Minibinder variants against an acyl-CoA dehydrogenase/oxidase domain protein

The target is an acyl-CoA dehydrogenase/oxidase C-terminal domain-containing protein from Viridiplantae.

Target sequence: MVQNCDIQLEDVFVPDDDRLPGANSFQDLVDSLSFSRVMAAWVSIGIAVGVYDACHRYLGERKQFGVPLATFQLNQEKLVRMLGNIQAMWLLGWRLCKLHGSGKMTTGQASLGKAWITKQARETVALGRELLGGNGIVTDFHVGKAFCDMETVYTYEGSYDVNALIVAREISGISSIRPTSSRL

Starting binder sequence: SIREEVLQDPDFRKEVQEVLDEKLEQVKKVQKKYLKEIDEIKEEAGDFSDDAARRQAEAVTKGHQEWHAVMDELAEELYAAYKKAEAKVKASH

Predicted starting complex, target first:
């Protein structure tokens, strides 16, 4: 959906440079597409937090051998890793929002941030699934749906390799993914 | 070609500019609202917490849905403008 929308808009407005709408409108479209990467990254943060909350709540409520599952060291280790990942993703997502709001975010920064955050969110959700599976939990609608949603978000707007290529072009001084036709 | 004539049509180009101006202004409003909500939650929380992160992610998810709705409308209106101009161009042949 998001990827299809982006492709559809770009196809419509990449015929010839001298036939594009006015510069302000085109730049606003470019900015909106960069913004979608930040939003996708935050969607993945939300999924990861939701899985963490479900795991934390379940392990605190469920008991084995007369004690909550949360007291077992292996379960605590996974919860700590999940929370640490979420905090790191949150800090980067926050930074991207500030960069976008100030008009200073580059396409490369947005793509790098999305690629890293979605990969970490995918890992965090997988940890949650392992934690619940290892404790005899077959499915939880909230967690199972979150795992499927995370795989969808991870594949939105290209793979990790595609976003890494965008970053590499920016770092090397090559223009953004869309060619510039500046004549001045 | 028909496509080239459509892209050169003054009525089409005017309609595209009008749709872009309207829908992109709506996108800016969505962005401003969502960024304001994130800032307010951060100020209230002071620092990272799983509750603050959850609330911020919920706000962004809602903003993402609103953004998609506007962009879908933009795509639909641009497509409709193209098909209208295409029919006009074909009728002139």
């Amino acid at each position: 959906m998001v990827q299809n929308c982006d492709i559809q808009l770009e196809d419509v407005f990449v015929p010839d440079d001298d036939r594009l709408p006015g510069a302000n409108s085109f730049q606003d479209l470019v900015d909106s597409l960069s913004f979608s990467r930040v939003m996708a990254a935050w969607v993945s943060i939300g999924i990861a937090v939701g899985v963490y909350d479900a795991c934390h709540r379940y392990l605190g409520e469920r008991k084995q051998f007369g004690v909550p599952l949360a007291t077992f060291q292996l379960n605590q280790e996974k919860l700590v890793r999940m929370l640490g990942n979420i905090q790191a993703m949150w800090l980067l997502g926050w930074r991207l929002c500030k960069l976008h709001g100030s008009g200073k975010m580059t396409t490369g920064q947005a793509s790098l941030g999305k690629a890293w955050i979605t990969k970490q969110a995918r890992e965090t959700v997988a940890l949650g699934r392992e934690l619940l599976g290892g404790n005899g939990i077959v499915t939880d609608f909230h967690v199972g749906k979150a795992f499927c949603d995370m795989e969808t978000v991870y594949t939105y707007e290209g793979s990790y390799d595609v976003n890494a290529l965008i970053v590499a072009r920016e770092i090397s001084g090559i223009s953004s993914i869309r060619p510039t036709s500046s004549r001045l | 070609s028909i496509r080239e004539e459509v892209l050169q049509d003054p009525d089409f180009r005017k309609e595209v500019q009008e749709v872009l101006d309207e829908k992109l202004e709506q996108v800016k409003k969505v962005q401003k609202k969502y960024l304001k909500e994130i800032d307010e939650i951060k100020e209230e929380a002071g620092d990272f917490s799983d509750d603050a992160a959850r609330r911020q992610a919920e706000a962004v998810t809602k903003g993402h849905q609103e953004w998609h709705a506007v962009m879908d409308e933009l795509a639909e209106e641009l497509y409709a403008a193209y098909k209208k101009a295409e029919a006009k161009v074909k009728a002139s042949h």

All structures and binding effects described here are computed, and none has been measured.

Variant 1. The binder edits are arginine 13 to alanine, arginine 54 to threonine, alanine 57 to methionine and tryptophan 67 to tyrosine. Trp67 hydrogen-bonds to target Ser32 and lies against Ser36 and Met39, Arg54 meets target Val49, and the others make only glancing contact. Predicted affinity falls sharply. No reliable complex emerges; losing the large indole may matter, but the edits cannot be separated.

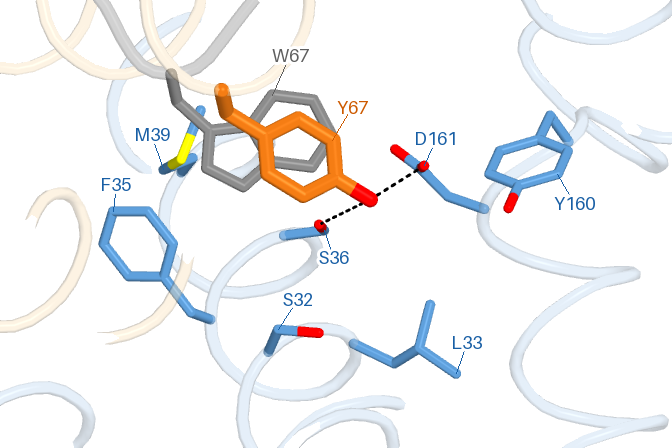
Tryptophan 67 to tyrosine near target Ser32, Ser36 and Met39, with the old side chain gray, the new one orange and target residues blue. Dashes in these pictures mark polar contacts in a single prediction; the discussion ignores those that don't recur across predictions.

Variant 2. Leucine 24 to alanine shortens a helix 2 side chain that rests against target Ser25, Asp28 and Leu29. The variant comes out far ahead in the prediction and becomes the parent. Ala24 keeps only Ser25, while binder Trp67 and Leu74 gain packing against target Ser32 and Leu29, respectively. The leucine probably crowds this target helix.

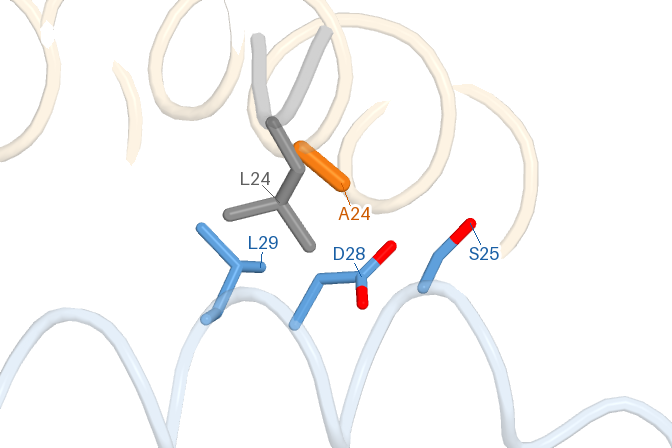
Leucine 24 to alanine beside target Ser25, Asp28 and Leu29.

Variant 3. Leucine 20 to alanine, aspartate 39 to alanine, lysine 42 to glycine and aspartate 50 to threonine come together. Leu20 contacts target Leu29, Asp39 forms a salt bridge with target Lys98, Lys42 lies against target Trp90 and Trp94, and Asp50 sits near target Asp53. The set is predicted to stabilize the complex and is carried forward. The binder shifts, bringing its Val16, Ala20 and Leu78 onto target Phe26 and its Thr50 onto target Tyr52, while positions 39 and 42 largely disengage. Less crowding and less charge repulsion may outweigh the lost salt bridge.

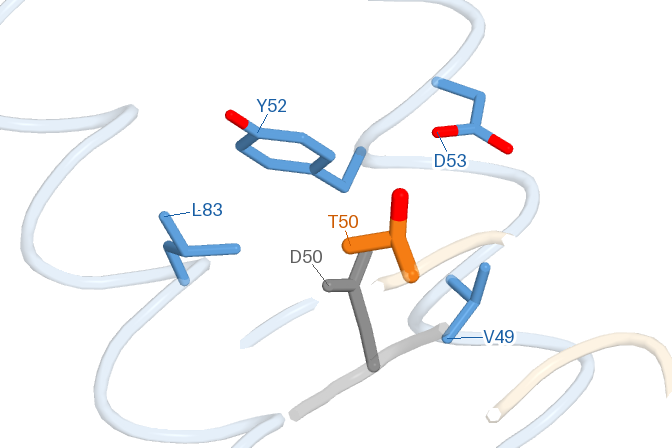
Aspartate 50 to threonine near target Tyr52 and Asp53.

Variant 4. The edits are arginine 3 to glutamate, aspartate 9 to asparagine, histidine 64 to tyrosine and tyrosine 79 to arginine. Only His64 is well engaged, touching target Phe35 and Met39 and hydrogen-bonding to Ser36. Predicted affinity is about level, and the parent stays. Tyr64 reaches target Ala40 and Val43 and hydrogen-bonds to Glu157, perhaps an even exchange.

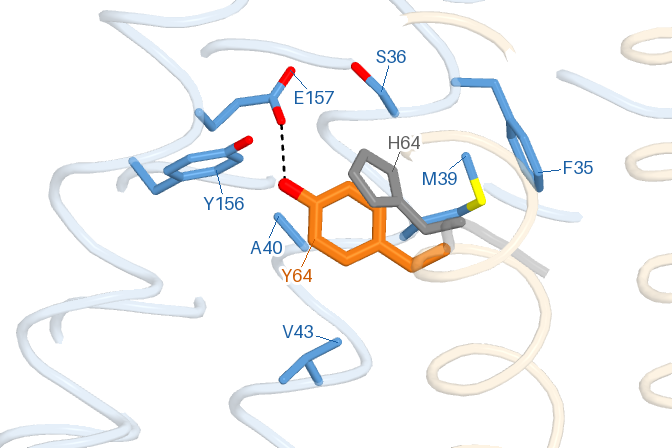
Histidine 64 to tyrosine among target Ser36, Met39 and Glu157.

Variant 5. Alanine 20 to leucine restores the starting residue where the alanine touches target Phe26. This is expected to hurt, though with some doubt. Leu20 only grazes the target, and binder Val16 and Leu78 lose Phe26, suggesting that a small residue here leaves room for that ring.

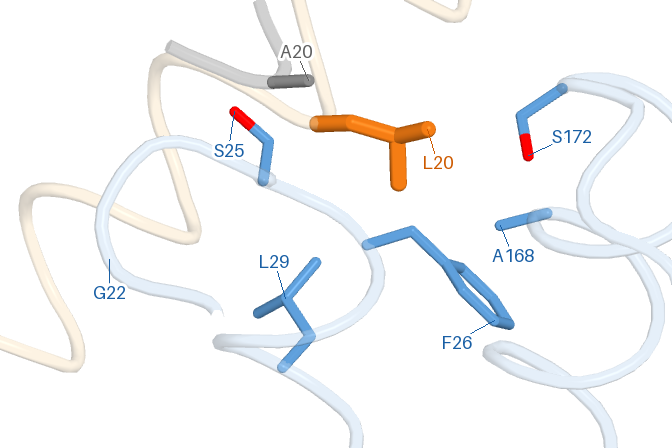
Alanine 20 to leucine near target Ser25, Phe26 and Leu29.

Variant 6. This variant combines arginine 13 to alanine, glutamine 31 to leucine, arginine 54 to methionine and histidine 64 to valine. Gln31 and His64 hydrogen-bond to target His100 and Ser36, respectively; Arg13 touches target Pro21, and Arg54 skims target Val49. It is far inferior by the score. The binder cannot be placed with confidence, and the loss of both hydrogen-bonding side chains is only one possible cause.

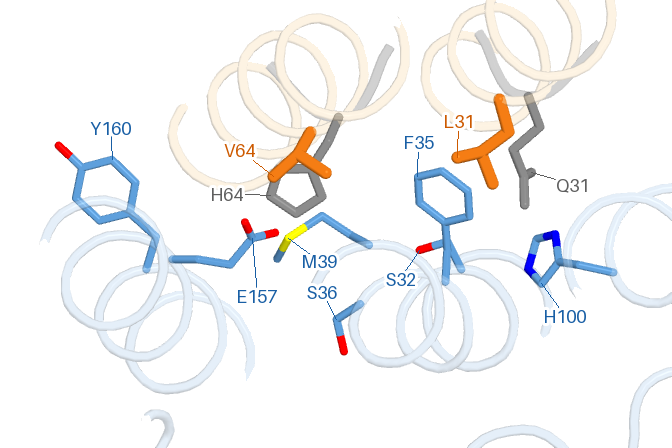
Histidine 64 to valine and glutamine 31 to leucine near target Phe35, Ser36 and His100.

Variant 7. Alanine 20 to methionine joins aspartate 21 to serine, leucine 35 to tyrosine and phenylalanine 48 to tyrosine. On the target, the old residues meet, in order, Phe26, Ser25, Cys97 with Gly101, and a patch from Leu83 to Trp90. The variant comes out far behind in the prediction. Its binding geometry is unresolved, but added bulk at three packed sites may be hard to accommodate.

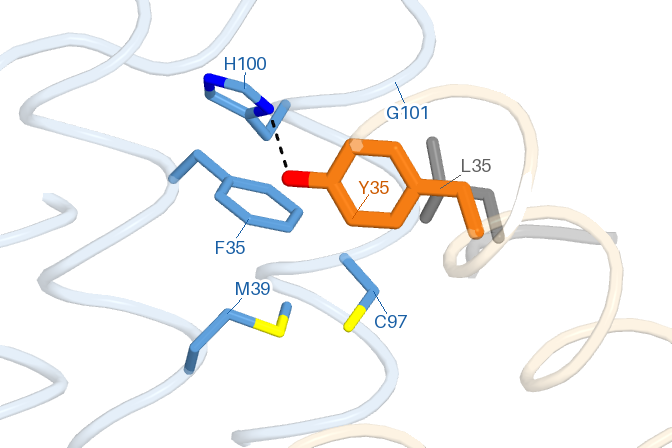
Leucine 35 to tyrosine beside target Cys97, His100 and Gly101.

Variant 8. Alanine 20 to lysine replaces the methyl group facing target Phe26. Predicted affinity drops steeply. No trustworthy arrangement is found; a long, charged side chain probably fits poorly where nonpolar groups gather closely around the ring.

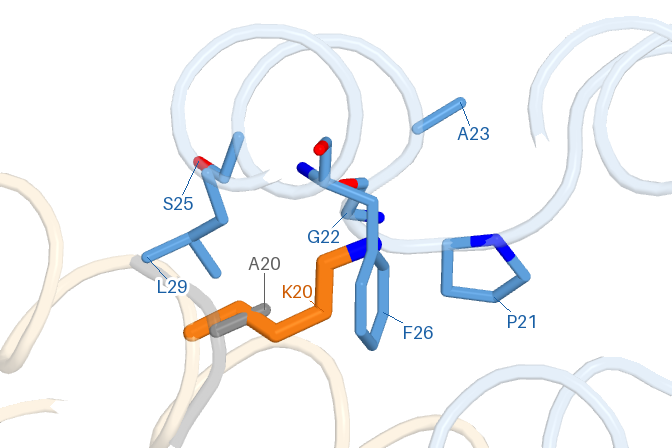
Alanine 20 to lysine, overlaid on the parent's pose, near target Phe26 and Leu29.

Variant 9. Valine 60 to tryptophan enlarges a helix 3 residue touching target Val38, Met39 and Trp42. The edit is predicted to destabilize the complex. Trp60 adds target Phe35 and Cys97, but binder Leu35 loses Cys97, and binder Leu78 loses target Phe26 and Ile171. The indole may act as a wedge, making its own contacts at the expense of others.

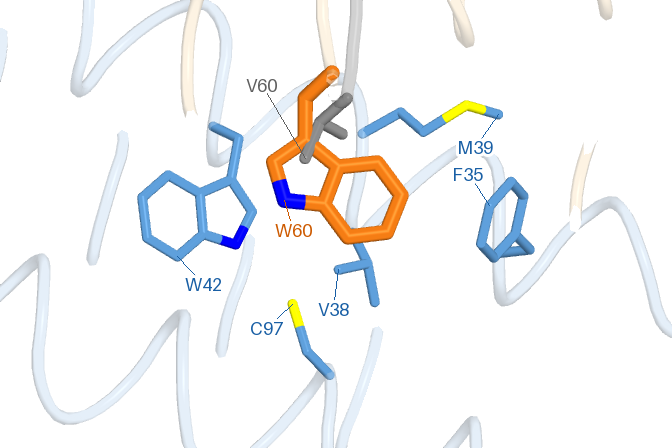
Valine 60 to tryptophan among target Phe35, Met39, Trp42 and Cys97.

Variant 10. The edits are aspartate 21 to serine, glutamine 31 to leucine, phenylalanine 48 to histidine and histidine 64 to threonine. Phe48 covers the target patch around Ile86, and the others hydrogen-bond to target Ser25, His100 and Ser36, respectively. Together they are expected to hurt badly. Without a dependable structure, disrupted hydrogen bonds and a more polar ring at 48 both remain plausible causes.

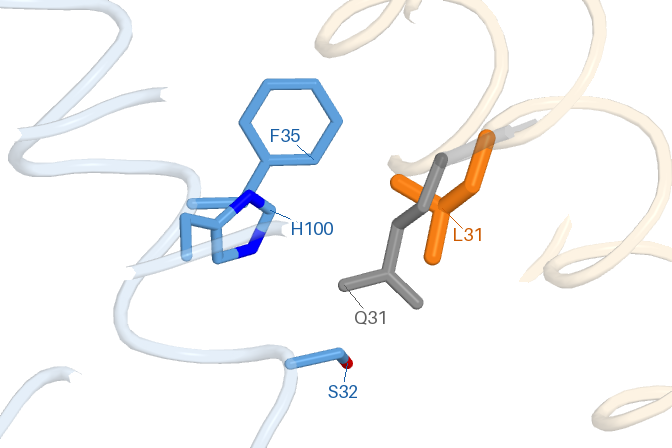
Glutamine 31 to leucine, overlaid on the parent's pose, near target Ser32, Phe35 and His100.

Variant 11. Aspartate 21 to leucine changes a helix 2 residue that hydrogen-bonds to target Ser25. By the score, the variant is far inferior. Leu21 merely brushes the serine and cannot accept a hydrogen bond, a likely reason. Binder His68 and Met71 gain contacts, but binder His64 loses its bond to target Ser36 and binder Leu78 loses its packing, so the aspartate may help position the whole binder.

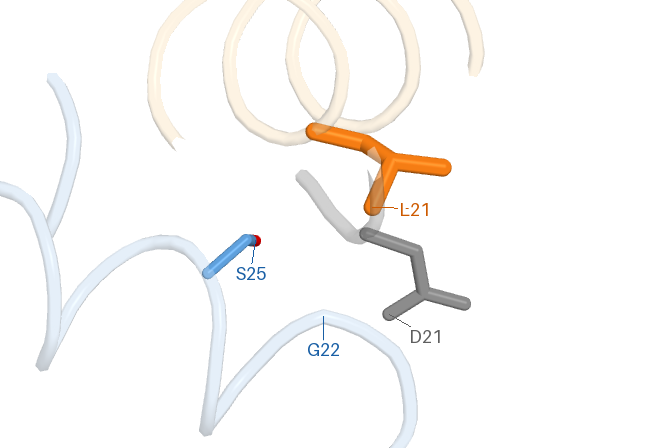
Aspartate 21 to leucine beside target Gly22 and Ser25.

Variant 12. Alanine 24 to isoleucine accompanies phenylalanine 48 to tyrosine, threonine 50 to tyrosine and histidine 68 to phenylalanine. Their target partners in the parent are, in order, Ser25, the Ile86 patch, Tyr52 and, through a hydrogen bond, Tyr160. The set is predicted to destabilize the complex greatly. No clear binding mode results. Renewed crowding at 24 would fit variant 2, but is not isolated here.

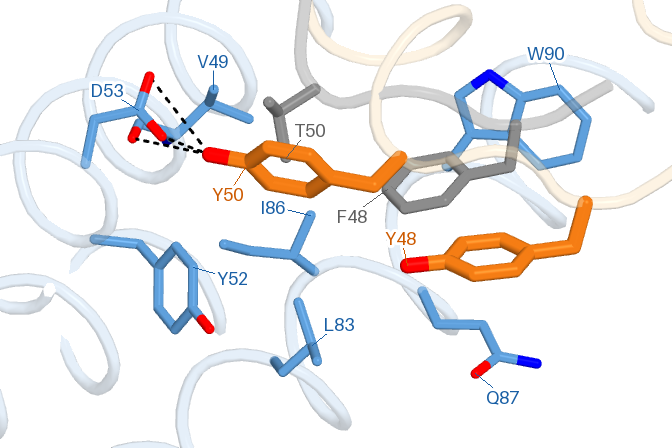
Threonine 50 to tyrosine and phenylalanine 48 to tyrosine near target Tyr52, Ile86 and Trp90.

Variant 13. The edits are glutamine 31 to methionine, leucine 35 to isoleucine, glutamine 56 to histidine and leucine 78 to methionine. Gln31 and Gln56 hydrogen-bond to target His100 and Trp90, respectively; Leu35 meets target Cys97 and Gly101, and Leu78 meets target Phe26 and Ile171. Predicted affinity falls a long way. His56 keeps the Trp90 bond, Met31 and Ile35 reach target Phe35, and Met78 only grazes Phe26. The lost His100 bond and looser packing at 78 may both contribute.

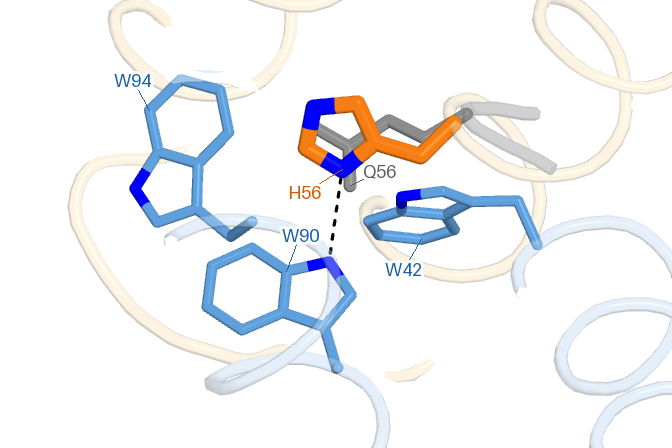
Glutamine 56 to histidine among target Trp42, Trp90 and Trp94.

Variant 14. Phenylalanine 48 to threonine alters the binder loop residue lying across target Leu83, Ile86, Gln87 and Trp90. The prediction puts it far behind the parent. Thr48 makes no lasting contact, and binder Thr50 loses target Tyr52. A short polar side chain probably cannot cover this mostly hydrophobic patch.

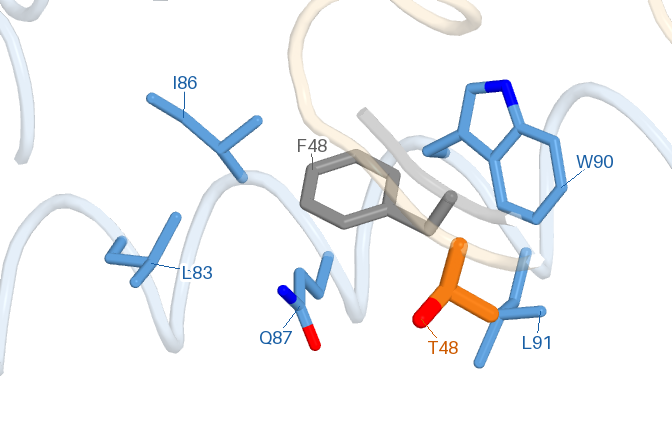
Phenylalanine 48 to threonine beside target Leu83, Ile86, Gln87 and Trp90.

Variant 15. Glutamine 17 to histidine changes a helix 2 residue resting on target Pro21. The result is inferior by the score. His17 adds a hydrogen bond to the Pro21 backbone, but binder Leu78 parts from target Phe26 and Ile171, which may cost more than the bond returns.

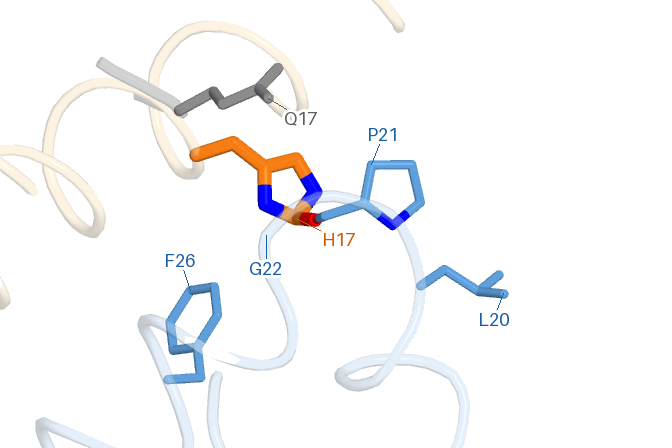
Glutamine 17 to histidine near target Pro21 and Phe26.

Variant 16. This variant carries arginine 3 to histidine, alanine 20 to glycine, alanine 24 to isoleucine and alanine 57 to phenylalanine. Arg3 hardly reaches target Glu170, while the alanines touch target Phe26, Ser25 and Trp42, respectively. The combination is expected to hurt severely. Its placement is uncertain, though large residues at 24 and 57 could hold the helices off the target.

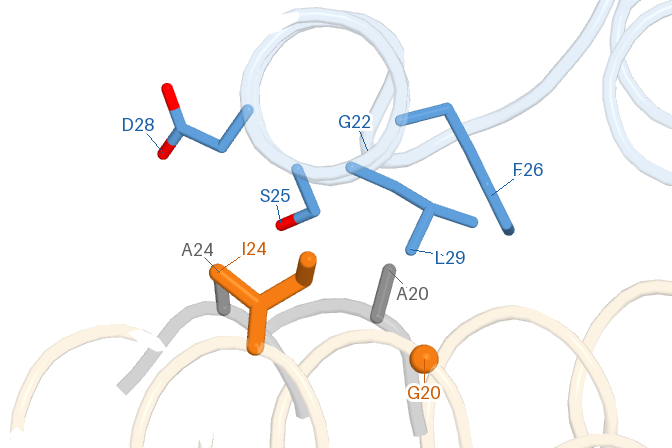
Alanine 24 to isoleucine and alanine 20 to glycine near target Ser25, Phe26 and Leu29.

Variant 17. Histidine 68 to isoleucine replaces a helix 3 ring that lies against target Tyr160 and hydrogen-bonds to it. Predicted affinity falls. Ile68 contacts target Tyr156 instead, and binder His64 loses its bond to target Ser36. Nonpolar contact apparently does not make up for the polar pairing.

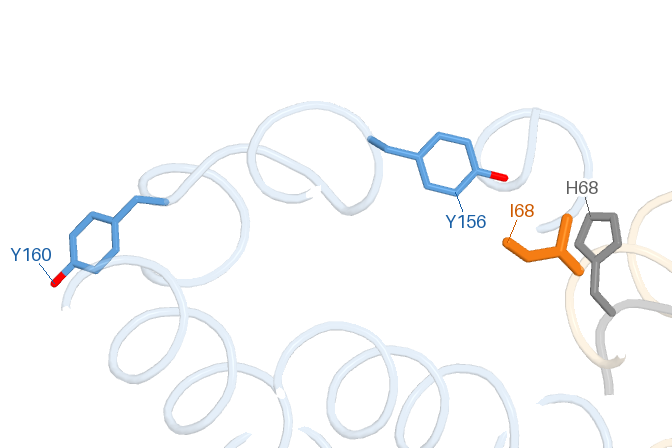
Histidine 68 to isoleucine beside target Tyr156 and Tyr160.

Variant 18. Valine 60 to glycine removes the side chain facing target Val38, Met39 and Trp42. The variant is superior by the score and becomes the parent. Gly60 makes little contact and binder His64 loses its Ser36 bond, but binder Val30 gains target Phe35, and binder Ile38 gains target Met39 and Trp42. Although glycine usually weakens a helix, the freed space probably lets helix 2 settle closer, consistent with tryptophan's opposite effect.

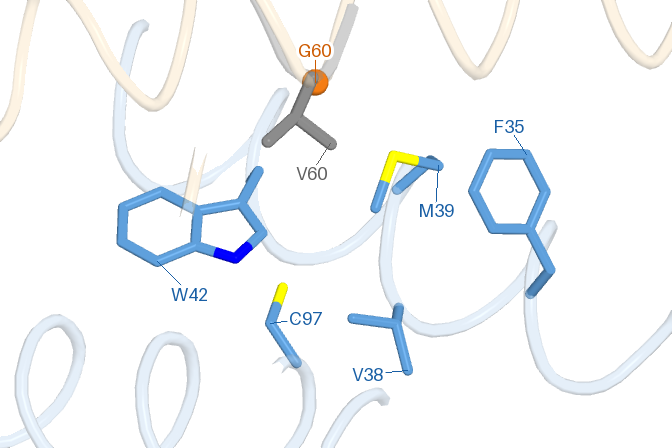
Valine 60 to glycine near target Val38, Met39 and Trp42.

Variant 18 is the best design, far ahead of the start in the prediction. It carries alanines at 20, 24 and 39, glycines at 42 and 60, and threonine at 50.

Final binder sequence: SIREEVLQDPDFRKEVQEVADEKAEQVKKVQKKYLKEIAEIGEEAGDFSTDAARRQAEAGTKGHQEWHAVMDELAEELYAAYKKAEAKVKASH

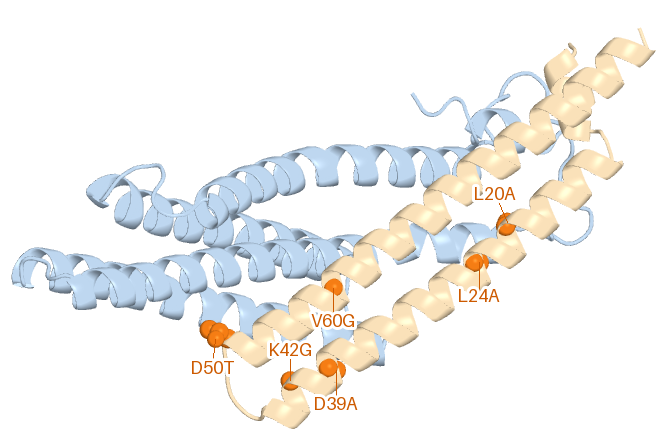
The final complex, with the target pale blue, the binder pale orange and side chains that differ from the start as orange spheres.

For this target, the predictions favor small side chains where the binder helices approach closely: alanine at 24 against target Ser25, probably alanine at 20 against target Phe26, and glycine at 60 opposite target Met39 and Trp42. They also favor an aromatic Phe48 on the target patch from Leu83 to Trp90, and polar Asp21 and His68 facing target Ser25 and Tyr160. Single edits support each of these.

Other positions carry the modelled interface without having been tested alone. Binder Trp67 spans target Ser32 to Ser36, binder Gln56 hydrogen-bonds to target Trp90, and a ring at binder position 64 covers target Met39 and Val43. Nonpolar Leu35 and Ile38 on the binder meet target Cys97, and binder Leu78 meets target Phe26. A neutral residue at 50 plausibly suits the nearby target Asp53.

The predictions disfavor bulk at 24 and 60, a long or charged residue at 20, aliphatic replacements at 21 and 68, and a small polar residue at 48. They also weigh against edits that gain a local contact while displacing packing elsewhere, particularly around target Phe26.